# A minibinder for an acyltransferase, mutation by mutation

A tyrosine stands out in the long loop that forms most of this binding site, offering an aromatic ring to lean on and a backbone to pair with. It belongs to the target, a segment of acyl-[acyl-carrier-protein]--UDP-N-acetylglucosamine O-acyltransferase from Enterobacterales.

Target sequence: MIDPTATIHPSSVIEEGAIIGARVHIGPFCFIGANVEIGEGTVLKSHVVVNGHTRIGKDNQIYQFASIGEVNQDLKICR

Starting binder, 83 residues: SGPNFEFKDKDGNPLLKVKGVVDVRVENGRLVFVDADGDEIPLNISDDDVPFIADDGTDYRAKSLEEAAEEVRRLIEEARAQQ

Here is the predicted structure of the unmutated complex.
Amino acid sequence: MIDPTATIHPSSVIEEGAIIGARVHIGPFCFIGANVEIGEGTVLKSHVVVNGHTRIGKDNQIYQFASIGEVNQDLKICR
Amino acid sequence: SGPNFEFKDKDGNPLLKVKGVVDVRVENGRLVFVDADGDEIPLNISDDDVPFIADDGTDYRAKSLEEAAEEVRRLIEEARAQQ
Repeated sequence: MIDPTATIHPSSVIEEGAIIGARVHIGPFCFIGANVEIGEGTVLKSHVVVNGHTRIGKDNQIYQFASIGEVNQDLKICR
Repeated sequence: SGPNFEFKDKDGNPLLKVKGVVDVRVENGRLVFVDADGDEIPLNISDDDVPFIADDGTDYRAKSLEEAAEEVRRLIEEARAQQ
């Protein structure tokens, strides 16, 4: 579920099942896994990976190349 | 609410500005920041050089995730004592 007020760059991948809160901004080249929830107002600048069972709170800023949550060794992402 | 922190990679580039931190722990090789609502940010970051900036602008450079967590917890306790 993606809140209609969220802004998501078209180069970013949001897996089905992810929950994106109000006024969230997701910049280019991000990946958001299926079990992720992102709280309102949080900003992902670019090149951010969020994976695993991760619930991120409100109004945080996540910068380029940050990696959040589990590093997924499942074949679904890279293979 | 708790203090804010800015964590950086070992080259000094910002990775995360986390708001309102009330607790932190090391879990599965990650720094996990916890806010007052119980929401978490499990940050993957280098485990042998952990630079961060506290709310007052002071630079810290921890030598491990465990040391960084101890420093952040101490800063949270100091912030509570000042209220």

Every structure and outcome here was computed, and none was measured.

The starting binder engaged the target in two stretches. Binder residues P14 to K19 ran along target residues D59 to A66, including that tyrosine, Y63. Binder residues D39 to N44 reached from the target's T54–I56 strand to its S67–G69 loop segment. Each trial added mutations to the template, the best design up to that point.

## Trial 1: R30Q

R30Q moved predicted binding downward. On the binder's fourth strand, R30 had rested against target G69 and E70. Glutamine hydrogen-bonded to the G69 backbone and touched target V71, but gave up E70. The new bond apparently did not repay the lost packing, and the template kept R30.

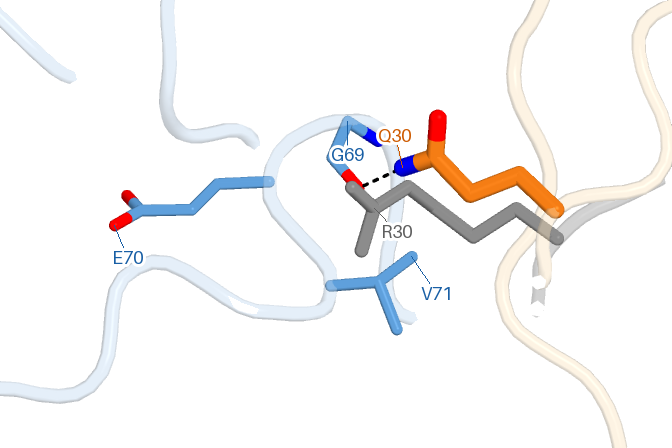
R30Q beside target G69, E70 and V71, with the old side chain in gray, the new one in orange and target residues in blue. These views use one predicted model apiece and draw its polar contacts as dashes; the discussion ignores those that don't recur across predictions.

## Trial 2: V18A and V50I

In the model, V18A with V50I appeared to boost binding. Binder position 18, on the second strand, only grazed target N60 as either residue, and position 50, on the sixth, never held a steady target contact. The binder's L16 even lost its packing against target I62. The contacts do not explain the gain, but both mutations entered the template.

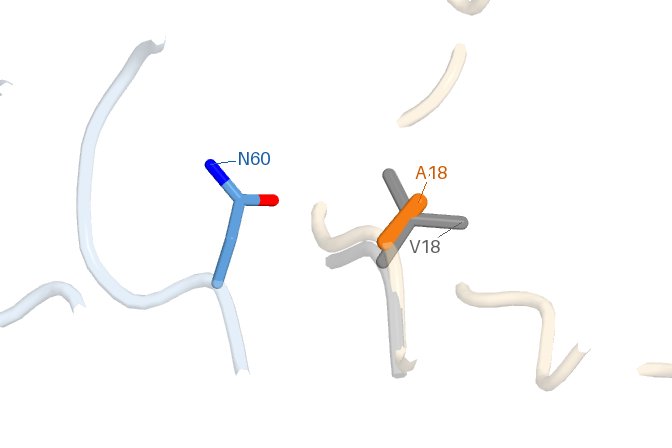
V18A beside target N60.

## Trial 3: L15V and L43F

The L15V/L43F variant was predicted to bind far worse than the template. The binder's L15 had paired backbones with target Y63 and packed against A66, while L43, on the fifth strand, brushed target S67 and I68. The variant could not be placed reliably. Valine may have been too short or phenylalanine too bulky, and both were dropped.

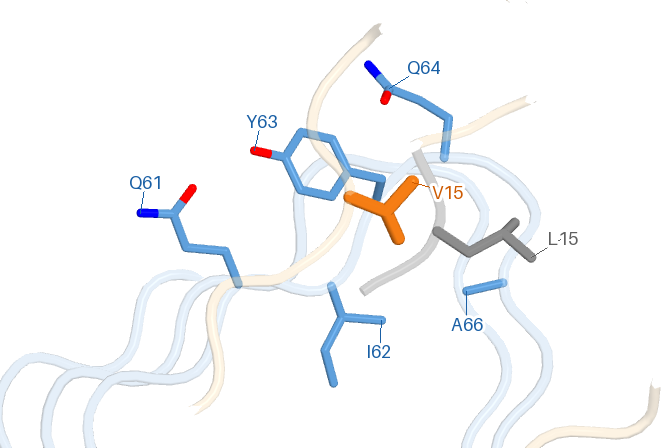
L15V laid onto the earlier pose, near target Q61 through Q64 and A66.

## Trial 4: D39N

Relative to the template, D39N made the computed interaction much weaker. On the fifth strand, D39 had formed a salt bridge with target R55. Neutral asparagine made a hydrogen bond instead, kept the packing on R55 and G57, and added I56. The pose shifted, however, pulling binder R30 off target G69 and binder P42 off target I68. The charge may have helped position this template, which stayed unchanged.

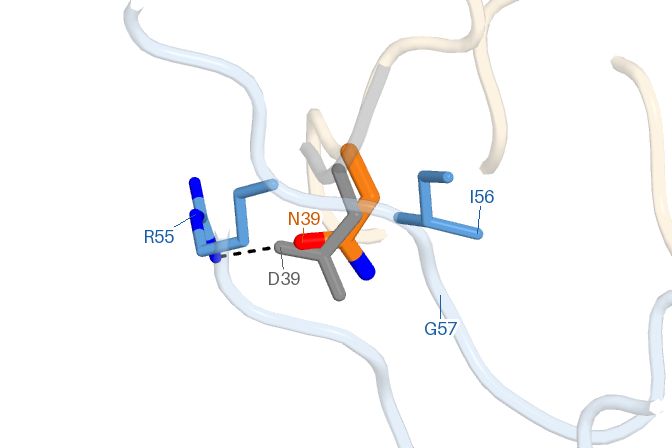
D39N beside target R55, I56 and G57.

## Trial 5: L16T and K17Y

For predicted binding, L16T with K17Y was strongly detrimental. The binder's L16 had lightly touched target Q61 through Y63, while K17 paired backbones with Q61 and lay against Q61 and Y63. No trustworthy pose remained. Either a smaller, polar residue at 16 or a rigid ring at 17 could have unsettled the second strand, and neither was kept.

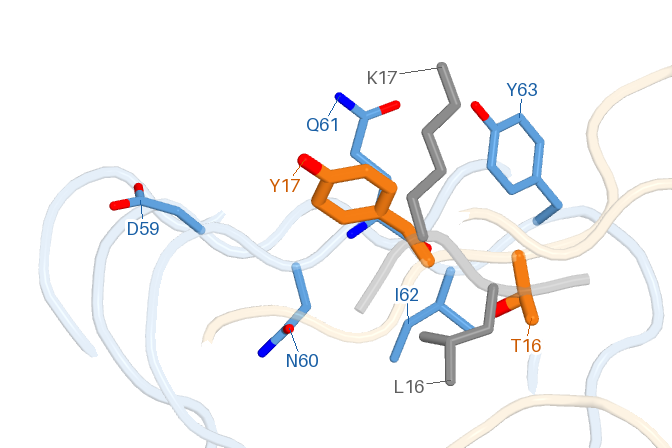
K17Y and L16T laid onto the earlier pose, along target D59 through Y63.

## Trial 6: R30Q and D39N

Together, R30Q and D39N sent modelled binding sharply downward. They replaced the arginine lying against target G69 and the aspartate bridging to target R55, and the model found no convincing arrangement. Each had already fared poorly alone, and the pair was discarded.

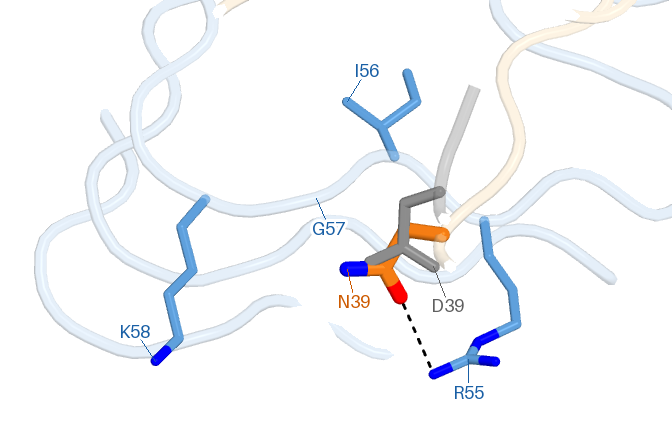
D39N near target R55, I56, G57 and K58.

## Trial 7: R30M

R30M appeared to strengthen binding in the prediction. In this template, arginine had packed only against target G69. Methionine covered both G69 and E70, and binder N28 gained a hydrogen bond to E70. Given glutamine's earlier result, the position seemed to reward a flexible, nonpolar side chain more than a polar tip. M30 joined the template.

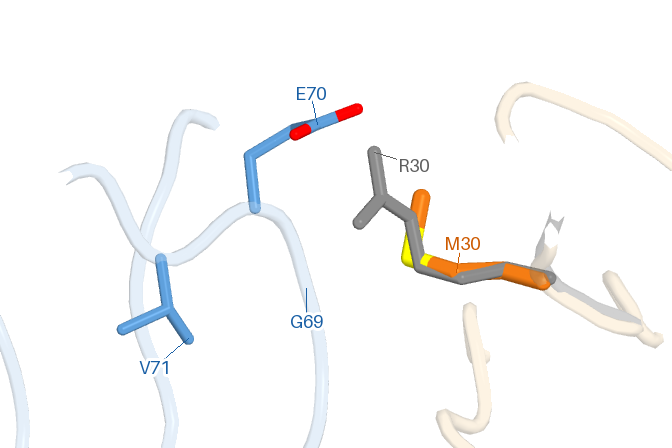
R30M beside target G69, E70 and V71.

## Trial 8: L16Q and D39E

According to the prediction, the L16Q/D39E variant bound far worse than the template. Glutamine put a polar group where leucine had skimmed target Q61 through Y63. Glutamate kept the charge that had paired with target R55, but on a longer arm. With no dependable pose, the effects could not be separated, and both were set aside.

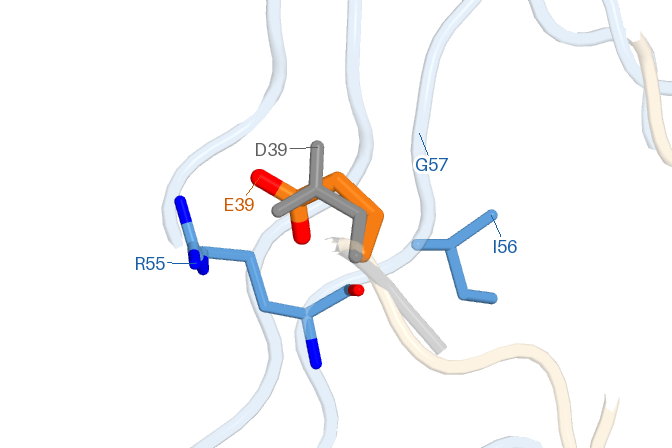
D39E laid onto the earlier pose, near target R55, I56 and G57.

## Trial 9: D59P

Compared with the template, D59P made the predicted interaction much weaker. The binder's position 59, on its seventh strand, had no steady target contact before or after, and binder K17 actually gained a hydrogen bond to target Y63. Proline lacks a backbone NH and suits strands poorly, so the cost may have come from the binder's own fold. D59 stayed.

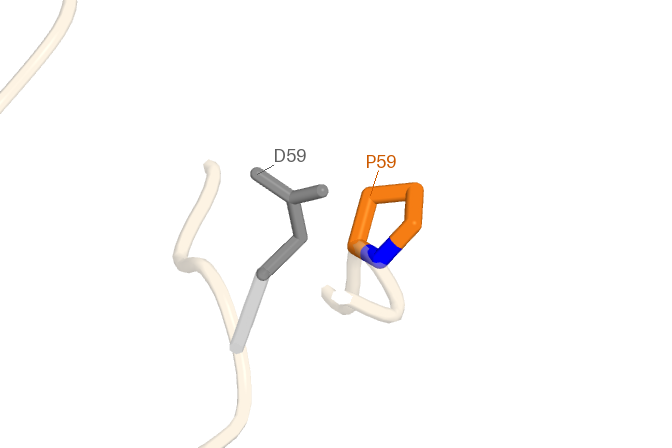
D59P with the old binder laid onto the new pose, and no target residue close enough to be drawn.

## Trial 10: L15F and N44F

L15F with N44F was highly detrimental to computed binding. The binder's loop residue N44 had hydrogen-bonded to the side chain and backbone of target S67 and to the backbone of G69. Phenylalanine's ring cannot replace an amide in such bonds, and the ring at 15 added bulk near target Y63 and A66. The variant had no reliable pose and was dropped.

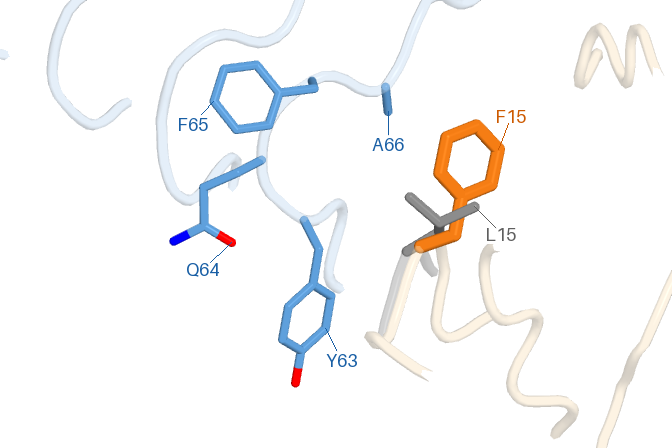
L15F near target Y63, Q64, F65 and A66.

## Trial 11: L16F and I41L

With L16F and I41L, predicted binding fell steeply. F16 packed against target N60 and I62, closer contact than leucine had made. On the fifth strand, L41 kept isoleucine's contacts with target I56 and I68 but lost N60. Binder K19 also let go of target D59 and N60, and binder P42 left I68. Reshaping these side chains seemed to loosen their neighbours, and neither was retained.

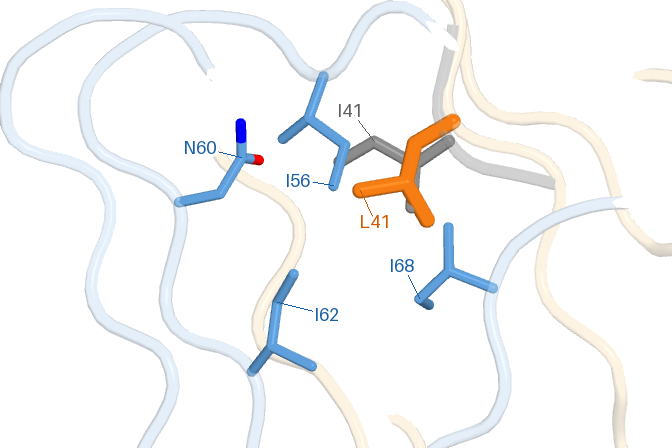
I41L among target I56, N60, I62 and I68.

## Trial 12: I41R

In the model, I41R appeared to compromise binding severely. Isoleucine had nestled among target I56, N60 and I68, whereas the arginine variant never settled into a credible pose. A long, charged side chain probably suited that largely hydrophobic patch poorly. I41 remained.

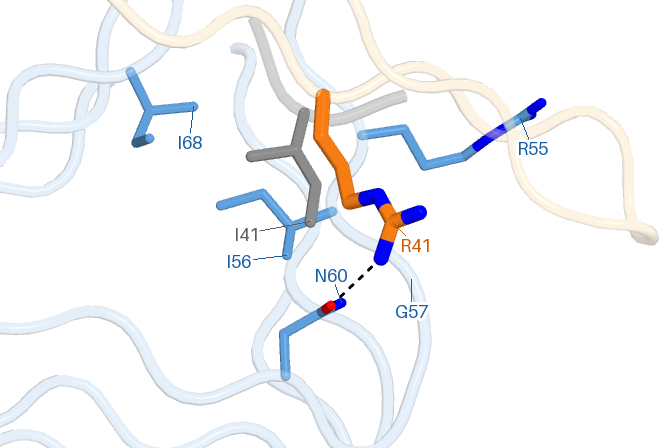
I41R near target R55, I56, G57, N60 and I68.

## Trial 13: E6L and D39N

The E6L/D39N variant was predicted to bind better than the template. On the first strand, E6 had made no steady target contact, while leucine just reached target Y63. N39 again traded the R55 salt bridge for a hydrogen bond and packed along target R55 through G57, and binder P42 again lost target I68.

This time no pose shift was noted. L6, the M30 acquired since trial 4, or both may have made asparagine acceptable, but E6L was never tested alone. Both mutations entered the template.

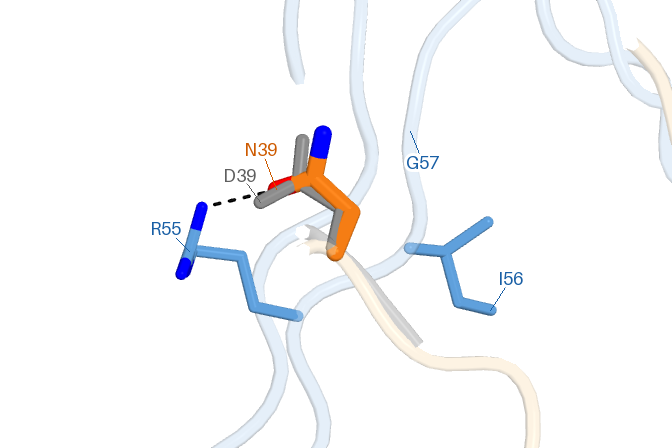
D39N beside target R55, I56 and G57.

## Trial 14: L16F

Against the updated template, L16F made the modelled interaction far weaker. Leucine had only brushed target Q61 through Y63, yet phenylalanine left no reliable pose. Tested alone, the mutation showed that a light contact need not mean spare room, perhaps because leucine helps seat the second strand. L16 was kept.

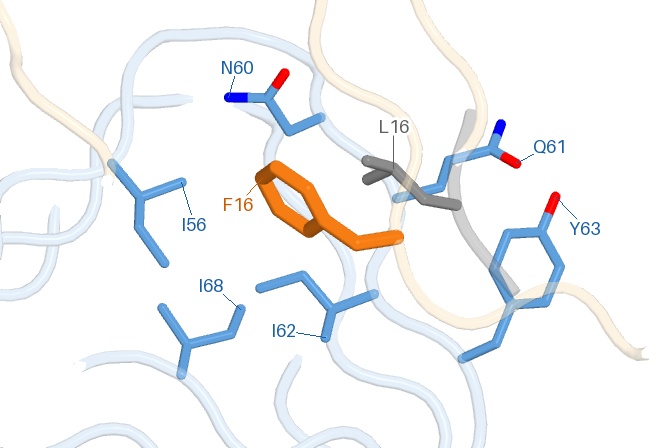
L16F near target I56, N60 through Y63, and I68.

## Trial 15: P42Y

For predicted binding, P42Y was very detrimental. On the fifth strand, proline had packed against target T54 and G69. Tyrosine kept the G69 packing and backbone hydrogen bond but lost T54, and binder M30 came off G69. Closer packing of binder L6 against target Y63 did not compensate. The compact proline probably fitted this corner better, and it stayed.

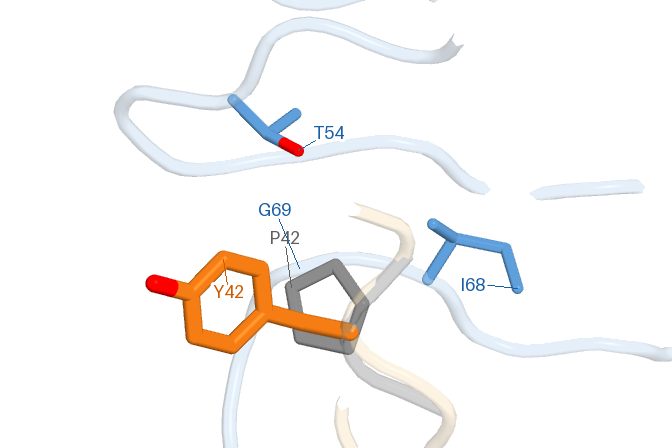
P42Y near target T54, I68 and G69.

## Trial 16: A18V and M30R

Restoring two starting residues with A18V and M30R moved computed binding downward. V18 grazed target N60 just as alanine had, and binder L16 regained target I62. R30 kept target G69 but lost methionine's contact with E70. That agreed with trial 7, although valine's share was not isolated. The template kept A18 and M30.

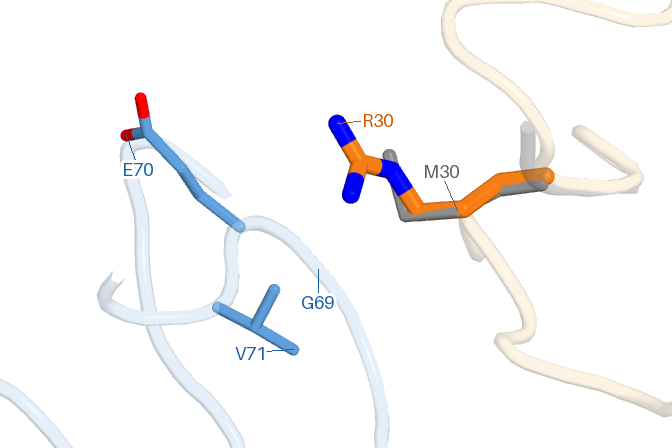
M30R beside target G69, E70 and V71.

## Trial 17: L15F and P42E

In the prediction, L15F with P42E appeared to damage binding badly. A ring replaced the leucine beside target Y63 and A66, and a charge replaced the proline against target T54 and G69. The model could not dock the variant with any confidence. Either mutation could have been responsible, and both were dropped.

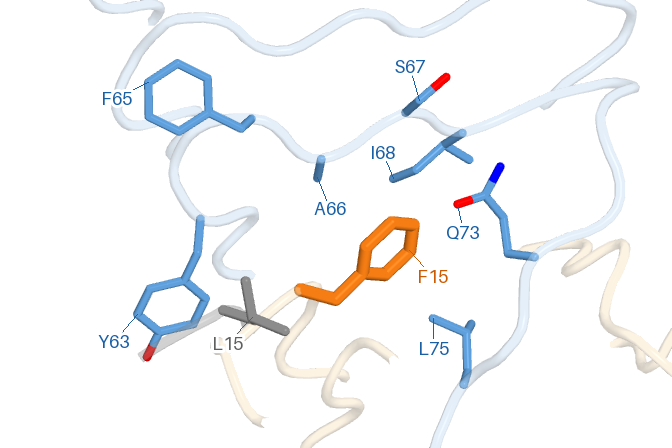
L15F near target Y63, F65 through I68, Q73 and L75.

## The resulting design

The best design came from trial 13 and carried E6L, V18A, R30M, D39N and V50I. It was predicted to bind far better than the starting binder, with a confidently modelled interface.

Final sequence: SGPNFLFKDKDGNPLLKAKGVVDVRVENGMLVFVDADGNEIPLNISDDDIPFIADDGTDYRAKSLEEAAEEVRRLIEEARAQQ

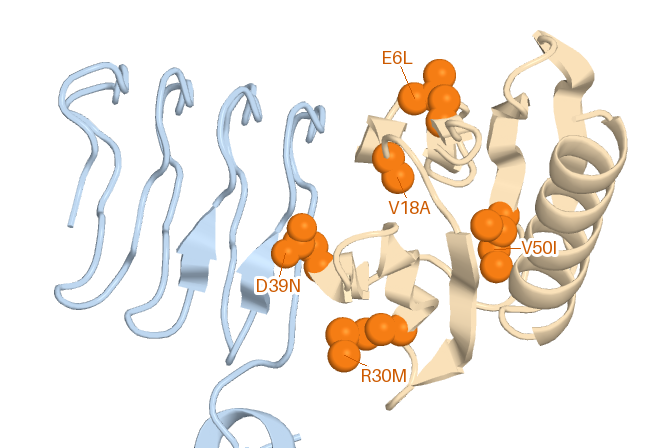
The final complex, with the target in pale blue, the binder in pale orange and side chains that differ from the start as orange spheres.

## What this target wants

The predictions favored a binder anchored by backbone hydrogen bonds: binder L15 to target Y63, K17 to Q61, E40 to R55, P42 to G69 and N44 to S67. The binder's P14 and K19 flanked the first stretch, against target Y63 and D59–N60.

Around that frame, they favored modest nonpolar side chains, with isoleucine at binder position 41 between target I56 and I68, proline at 42 against T54, leucine at 16 and methionine at 30 over G69 and E70. L15, K17 and the hydrogen-bonding amide of N44 also looked worth keeping, though they were only changed in pairs. Facing target R55, position 39 accepted a short polar residue, with asparagine favored only alongside L6 and M30.

The models disfavored aromatic rings at binder positions 16 and 42, arginine at 41, glutamine at 30 and proline at strand position 59. The binder's E27 still sat near the like-charged target E70, a possible repulsion that no trial tested.